Client: The target is the YHS domain-containing protein from Prochlorothrix hollandica.

Target sequence: MTSETTSETTSETTSETTTETTLAAEADRPPAYFTTPAGVAIDGTDAVAYFTEGKPRAGSPEFSYDWQGATWQFSSADHRDRFQANPEAYAPQYGGYCAWAVSQGYKAPTDPTAWSIVEGKLYLNYDRRIQQRWEKDIPGFIALANDLWTQVMEMEVP

Starting minibinder sequence: NIKKELEKLFKELEDEEDSIDFIIKMHEALEYLVGLNLSVDEKYEILKKGLKKASPKNRKIFMKEIKTPEDLKDVLDVLKERLKQ

The predicted pose of the binder on its target:
């Protein structure tokens, strides 16, 4: 099954019909994840380290994995291997864009140090100031962002 | 000009019943506010005036995050950085 984030298949169409239509549309789809101009996800920050070490840690090109149109970098081979085995367990929600901004209907970049793990999921925010706004109603902002993400994920990045 | 585009968007927002579409259109209005050479307080008054005829439900959802001019400044700062990318 394709993940909740994106899928060429849909439950409402047959697989062969969906495949033909989807191929033409994917050429214009926005990036699945927030990246540097070089295509490196979340400023090269080790997504696994948030869970194992409770803090952001810089990744290295030496330990990398290409996934969902982005290059993910890790601080160790162990972290890269963990991500490769189950990327959805570690990848940030909302494509690594600002969780607060998505709840407001748009994409914005994130600061690796403005992070939160809530119920086993990684959320990033624009900076500490925006993270503090988000923290005032985490369940409410998550619920709203979940409702909006279907539309926001399809928006072009300026 | 920017002020005319804002007036158009506020008119569209008066009749918008879907909360998701309302939020997305409000994002466009906020981008226009970034472009105005006015103080944050003046922009806040424009926003309040423009939303006066929006449905109470949609106005409440939006104004939950922008209760003061300082709140608006935070929102516009994020939008300015997004637009620079």
């Amino acid at each position: 099954m394709t993940s909740e984030t994106t899928s060429e298949t849909t439950s409402e169409t047959t697989s062969e019909t969906t495949t033909e239509t989807t191929l033409a549309a994917e050429a214009d789809r926005p990036p699945a994840y927030f990246t540097t101009p070089a295509g490196v996800a979340i400023d090269g920050t080790d997504a696994v380290a948030y869970f194992t070490e409770g803090k952001p840690r810089a990744g290295s090109p030496e330990f990398s994995y290409d996934w969902q149109g982005a290059t993910w970098q890790f601080s160790s081979a162990d972290h890269r291997d963990r991500f490769q085995a189950n990327p959805e367990a570690y990848a940030p929600q909302y494509g690594g864009y600002c969780a607060w901004a998505v709840s407001q209907g748009y994409k914005a970049p994130t600061d690796p140090t403005a992070w939160s793990i809530v119920e086993g999921k990684l959320y990033l925010n624009y900076d500490r100031r925006i993270q503090q706004r988000w923290e005032k109603d985490i369940p409410g902002f998550i619920a709203l962002a979940n409702d909006l993400w279907t539309q926001v994920m399809e928006m072009e990045v300026p | 000009n920017i002020k005319k585009e804002l007036e158009k968007l506020f008119k569209e927002l008066e009749d918008e019943e879907d909360s998701i579409d309302f939020i997305i259109k409000m994002h466009e209005a906020l981008e226009y506010l970034v472009g105005l050479n006015l103080s944050v307080d003046e922009k806040y008054e424009i926003l309040k005036k423009g939303l006066k005829k929006a449905s109470p439900k949609n106005r409440k959802i939006f104004m939950k995050e922008i209760k003061t001019p300082e709140d608006l400044k935070d929102v516009l700062d994020v939008l300015k950085e997004r637009l620079k990318q």

Consultant: All structures and effects on binding discussed here are computed predictions, not laboratory measurements.

Client: What happens with Ile61 to Lys, at a position in the binder's fourth helix that has no steady target contact?

Consultant: The variant underperforms the starting design in silico. The model cannot place it reliably on the target, and the contacts don't explain why.

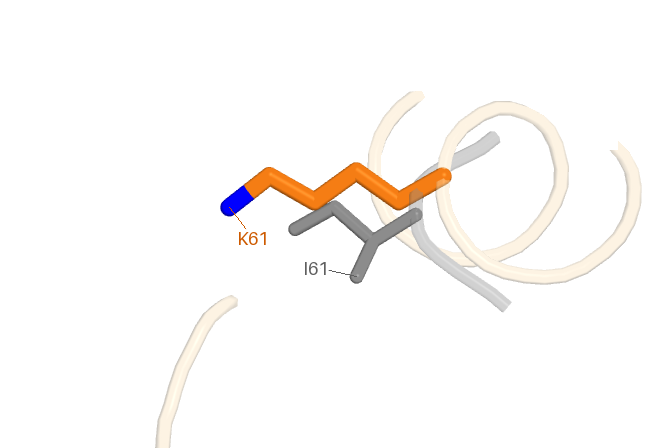
Ile61 to Lys is overlaid on the starting pose, with the old side chain gray, the new one orange and no target residue (blue in these close-ups) near enough to draw. Each close-up shows one of several predicted models, with close polar atoms joined by dashes; the text counts only contacts that most of the models share.

Client: And Ile23 to Arg? This second-helix isoleucine rests against target Gln104, Leu144 and Leu148.

Consultant: It is predicted to be deleterious, and no dependable pose emerges. In this setting, a long, charged side chain may be hard to accommodate beside the leucines.

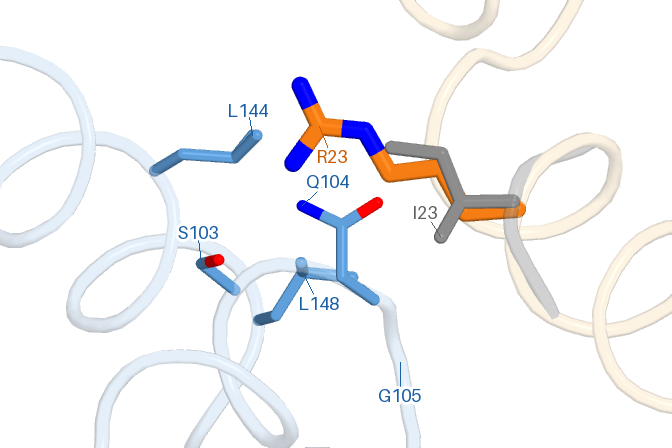
Ile23 to Arg is overlaid on the starting pose near target Gln104, Leu144 and Leu148.

Client: Next is Lys64 to Tyr with Val75 to Tyr. The lysine forms a salt bridge with target Asp137, and the valine, in the fifth helix, touches target Trp100.

Consultant: The calculation disfavors the pair and leaves the pose uncertain. Either the lost charge or the added bulk could be responsible.

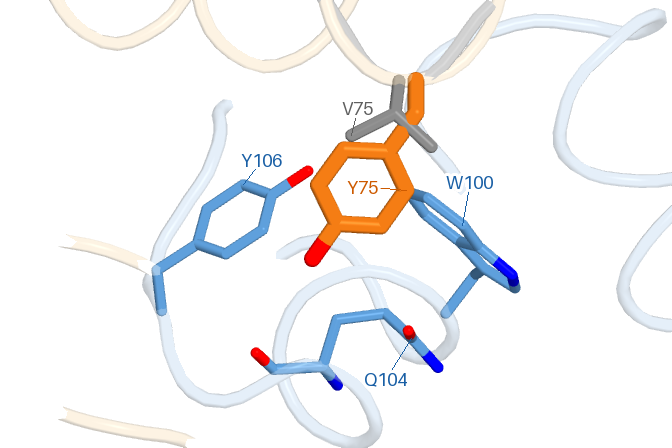
Val75 to Tyr is overlaid on the starting pose beside target Trp100, Gln104 and Tyr106.

Client: What about Ile20 to Ser with Leu79 to Ala? Ile20 lies against target Asp147 and Leu148, and Leu79 against target Tyr106.

Consultant: This variant outperforms the starting design in silico and becomes the parent. Both smaller residues only graze the target. Binder Val78 gains contact with target Trp100, while binder Arg82 loses its hydrogen bond to the backbone of target Lys107. Trimming may let the helices settle more comfortably, though neither substitution can be credited alone.

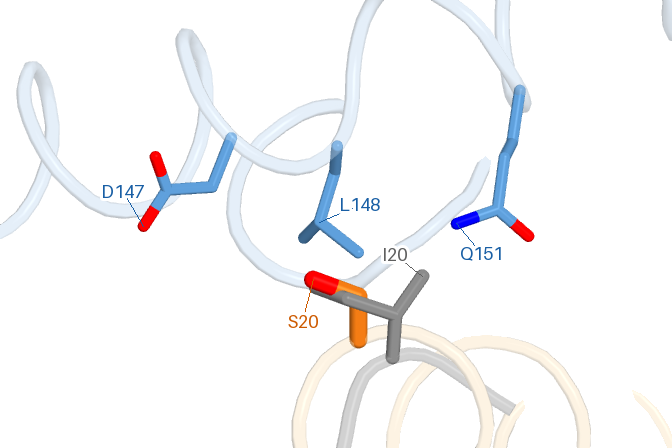
Ile20 to Ser is shown with target Asp147, Leu148 and Gln151.

Client: On that parent, how does Asp21 to Lys with Val78 to Ile fare? Asp21 just brushes target Gln151, while Val78 nestles among target Trp100, Tyr106, Tyr126 and Ile130.

Consultant: It is much less likely to bind, by the model, which finds no convincing pose. The hydrophobic pocket may lack room for another carbon, but the charge reversal could also matter.

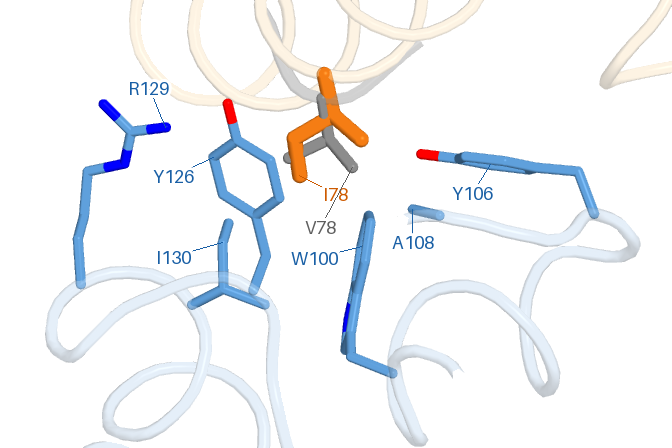
Val78 to Ile is shown among target Trp100, Tyr106, Tyr126 and Ile130.

Client: Consider His27 to Phe with Val75 to Phe. The old residues touch target Tyr106 and Trp100, respectively.

Consultant: Together they are predicted to be harmful. Both rings keep those partners, and Phe75 adds contact with target Gln104 and a backbone hydrogen bond to target Tyr106. However, binder Glu65 loses its hydrogen bond to target Trp100, which may outweigh the extra packing.

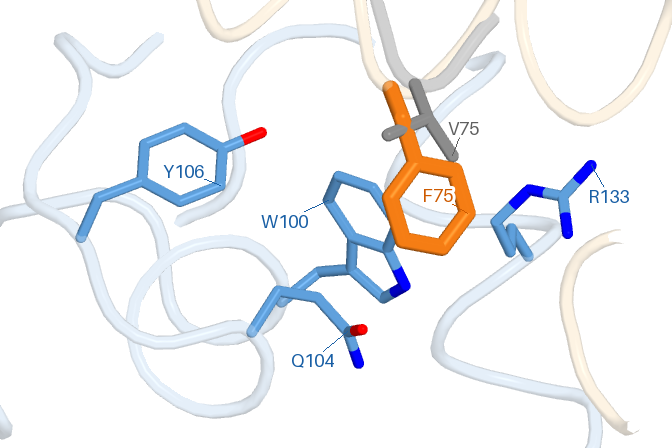
Val75 to Phe is shown with target Trp100, Gln104, Tyr106 and Arg133.

Client: What does Val75 to Pro do by itself, at that same contact with target Trp100?

Consultant: The calculation disfavors it. The binder adopts a different pose, with Pro75 against target Tyr126. Proline lacks the backbone hydrogen that helices rely on, so it may distort this one.

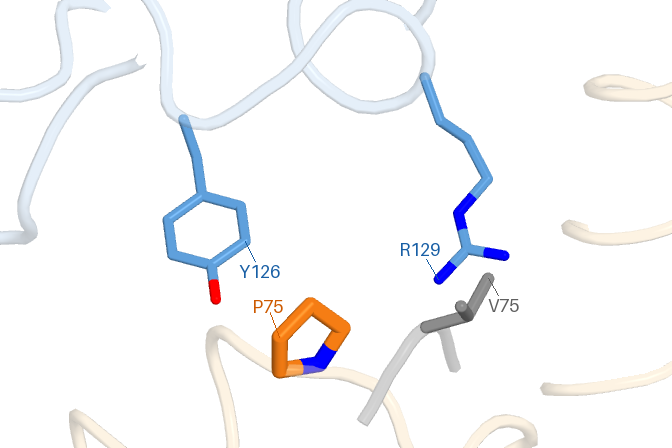
Val75 to Pro is shown near target Tyr126 and Arg129, with the old binder overlaid on the new pose.

Client: And Lys64 to Asn, at the salt bridge with target Asp137?

Consultant: That underperforms the parent in silico. Asn64 makes no lasting target contact, probably because it is short and uncharged. Tyrosine, tried here earlier, also lacks the positive charge.

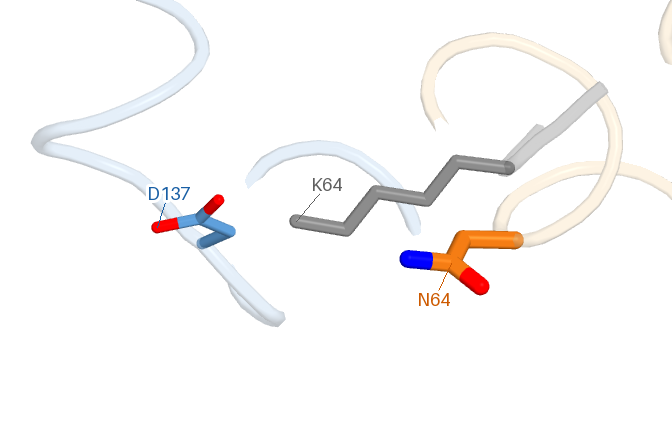
Lys64 to Asn is shown with target Asp137.

Client: Take Asp74 to Asn with Asp77 to Gln. Both fifth-helix aspartates form salt bridges with target Arg129, and Asp74 also pairs with target Arg133.

Consultant: The pair is predicted to be strongly deleterious, with no trustworthy pose. Amides can hydrogen-bond but cannot offset the arginines' charge, a likely reason, although the two substitutions aren't separated.

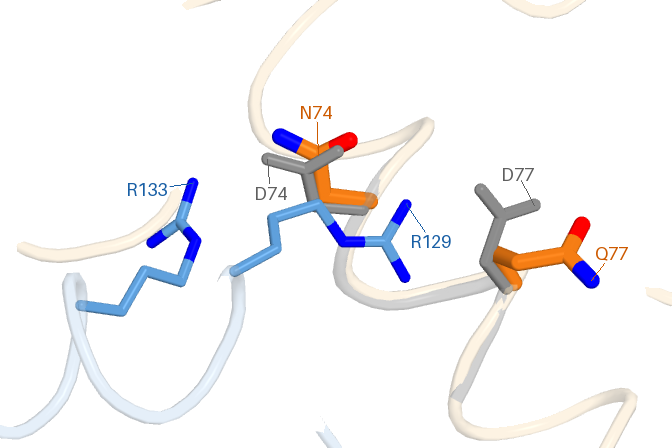
Asp74 to Asn and Asp77 to Gln are overlaid on the parent's pose by target Arg129 and Arg133.

Client: What about Ile23 to Arg on the present parent, where the isoleucine touches target Gln104 and Leu148?

Consultant: Here it is predicted to be beneficial, and it is carried forward. Arg23 keeps both contacts and adds a hydrogen bond to target Gln104. Binder Glu65 also gains one to that glutamine, while losing its salt bridge with target Arg133. Arginine's greasy stem and polar tip suit this mixed surface. Given its earlier result, it may need the room or altered seating that Ser20 and Ala79 provide.

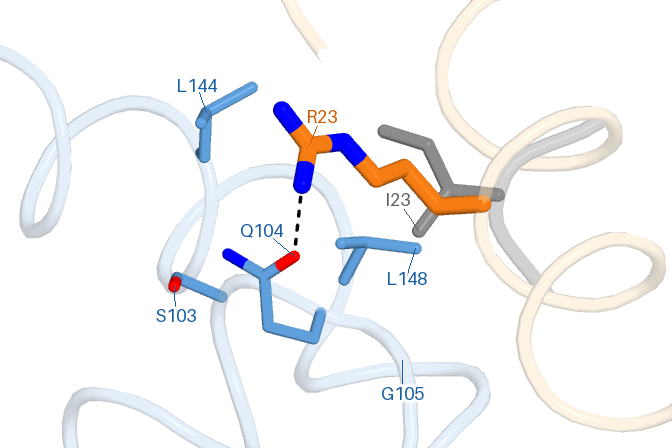
Ile23 to Arg is shown with target Gln104, Leu144 and Leu148.

Client: Now Ile61 to Lys is applied to the Arg23 parent. Ile61 still has no steady target contact.

Consultant: This variant is more likely to bind, by the model, and becomes the parent. Lys61 only skims target Leu144, too little to explain the gain. The opposite result on the starting design suggests that its effect depends on the other substitutions.

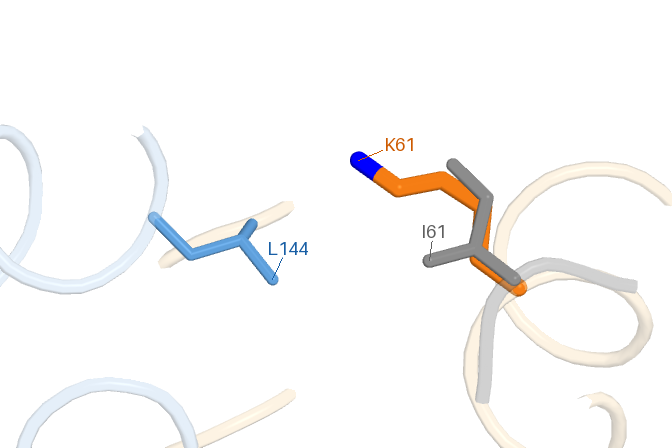
Ile61 to Lys is shown with target Leu144.

Client: How about Asp77 to Glu, at the salt bridge with target Arg129?

Consultant: It underperforms by a wide margin in silico. Glu77 keeps the salt bridge, so the contacts offer no explanation. Perhaps the side chain's length matters as well as its charge.

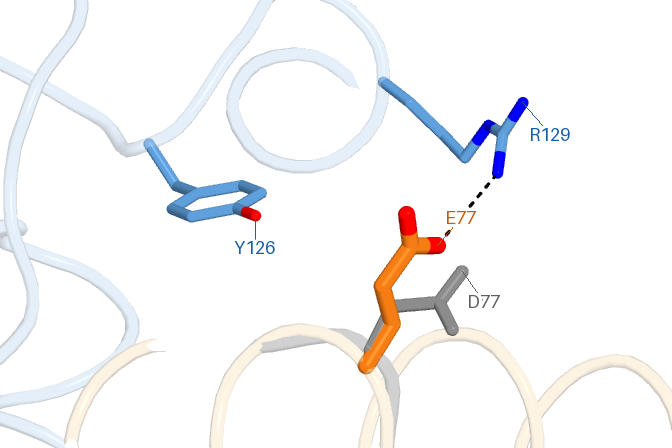
Asp77 to Glu is shown with target Tyr126 and Arg129.

Client: And Glu70 to Leu? This fifth-helix glutamate only lightly contacts target Arg133.

Consultant: The calculation strongly disfavors it and cannot settle on a pose. Even with little direct contact, the negative charge may help attract the target's arginines.

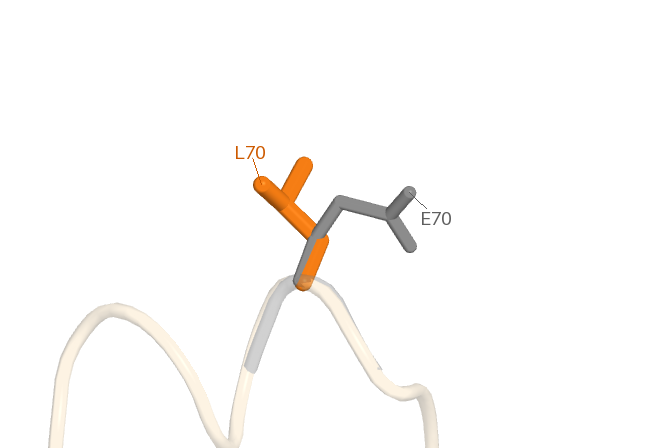
Glu70 to Leu is overlaid on the parent's pose, with no target residue near enough to draw.

Client: What of Glu81 to Arg, in the loop after the fifth helix? Glu81 touches target Pro109 and Tyr126 and hydrogen-bonds to the tyrosine.

Consultant: It is predicted to be very harmful. Arg81 retains the packing and hydrogen bond with target Tyr126 but loses target Pro109, while binder Lys61 leans more firmly on target Leu144. The lost contact may matter, as may adding positive charge to a stretch that faces target arginines.

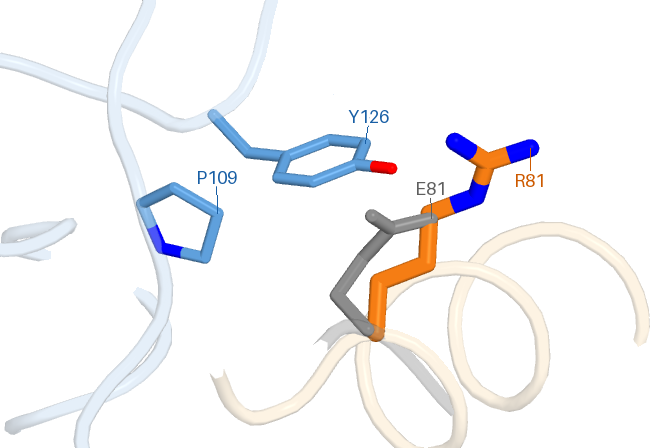
Glu81 to Arg is shown with target Pro109 and Tyr126.

Client: Then there is His27 to Leu with Val78 to Ile. His27 rests on target Tyr106, and Val78 occupies the pocket of target Trp100, Tyr106, Tyr126 and Ile130.

Consultant: By the model, this variant is far less likely to bind, and its placement is unreliable. Both variants carrying Ile78 fare badly, which suggests a tight pocket, but neither isolates it. Losing the histidine ring could contribute.

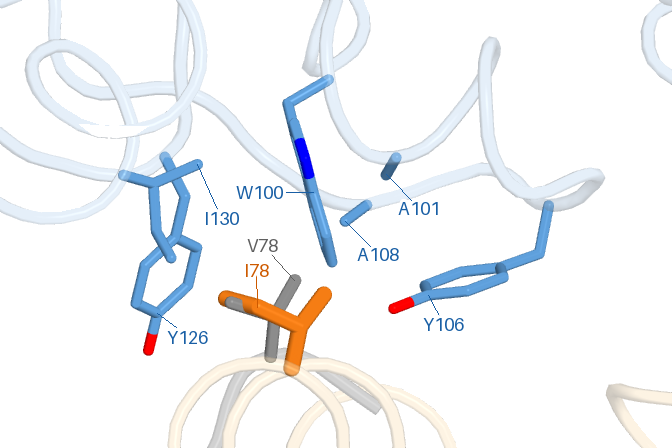
Val78 to Ile is shown among target Trp100, Tyr106, Tyr126 and Ile130.

Client: How does Glu70 to Gln with Val75 to Leu do? Glu70 brushes target Arg133, and Val75 touches target Trp100.

Consultant: The combination greatly underperforms the parent in silico and yields no credible pose. Charge loss at binder position 70 would fit the earlier result there, and crowding at 75 is also plausible.

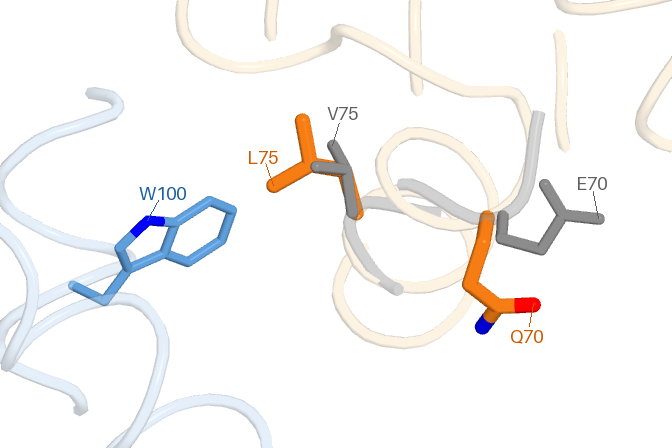
Val75 to Leu and Glu70 to Gln are overlaid on the parent's pose, with target Trp100 drawn.

Client: Which design is best overall?

Consultant: The one combining Ile20 to Ser, Leu79 to Ala, Ile23 to Arg and Ile61 to Lys. It far outperforms the starting design in silico, with a confidently predicted interface.

Final sequence: NIKKELEKLFKELEDEEDSSDFRIKMHEALEYLVGLNLSVDEKYEILKKGLKKASPKNRKKFMKEIKTPEDLKDVLDVAKERLKQ

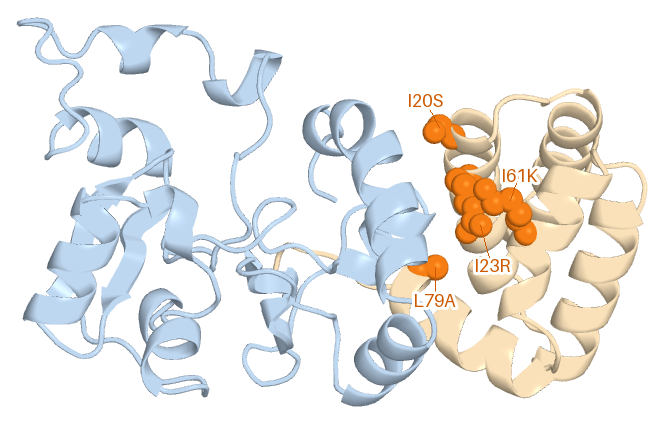
The final complex shows the target in pale blue and the binder in pale orange, with side chains that differ from the start as orange spheres.

Client: So what does this target want from a binder?

Consultant: The predictions favor compact hydrophobic residues with acids alongside. Binder Val75 meets target Trp100, and binder Val78 fills the adjoining aromatic pocket. Binder Asp71, Asp74 and Asp77 pair with the target's Arg129 and Arg133, with binder Glu70 nearby and binder Glu81 holding target Tyr126.

They also favor hydrogen-bonding side chains around target Gln104, supplied by binder Arg23 and Glu65, and the small pair of Ser20 and Ala79. Arg23 and Lys61 help only in the context of the earlier substitutions. Binder His27 covers target Tyr106. Binder Ile24 and Leu83 add hydrophobic contacts, around target Met155 and Phe34 respectively, though neither is varied.

The calculations argue against removing the binder's negative charge at 70, 74, 77 or 81, lengthening Asp77, or putting proline at 75. Lys64 also seems worth keeping, although its salt bridge is absent from the final interface. Larger residues at 75 and 78 look risky too, with the caveat that they appear only alongside other substitutions.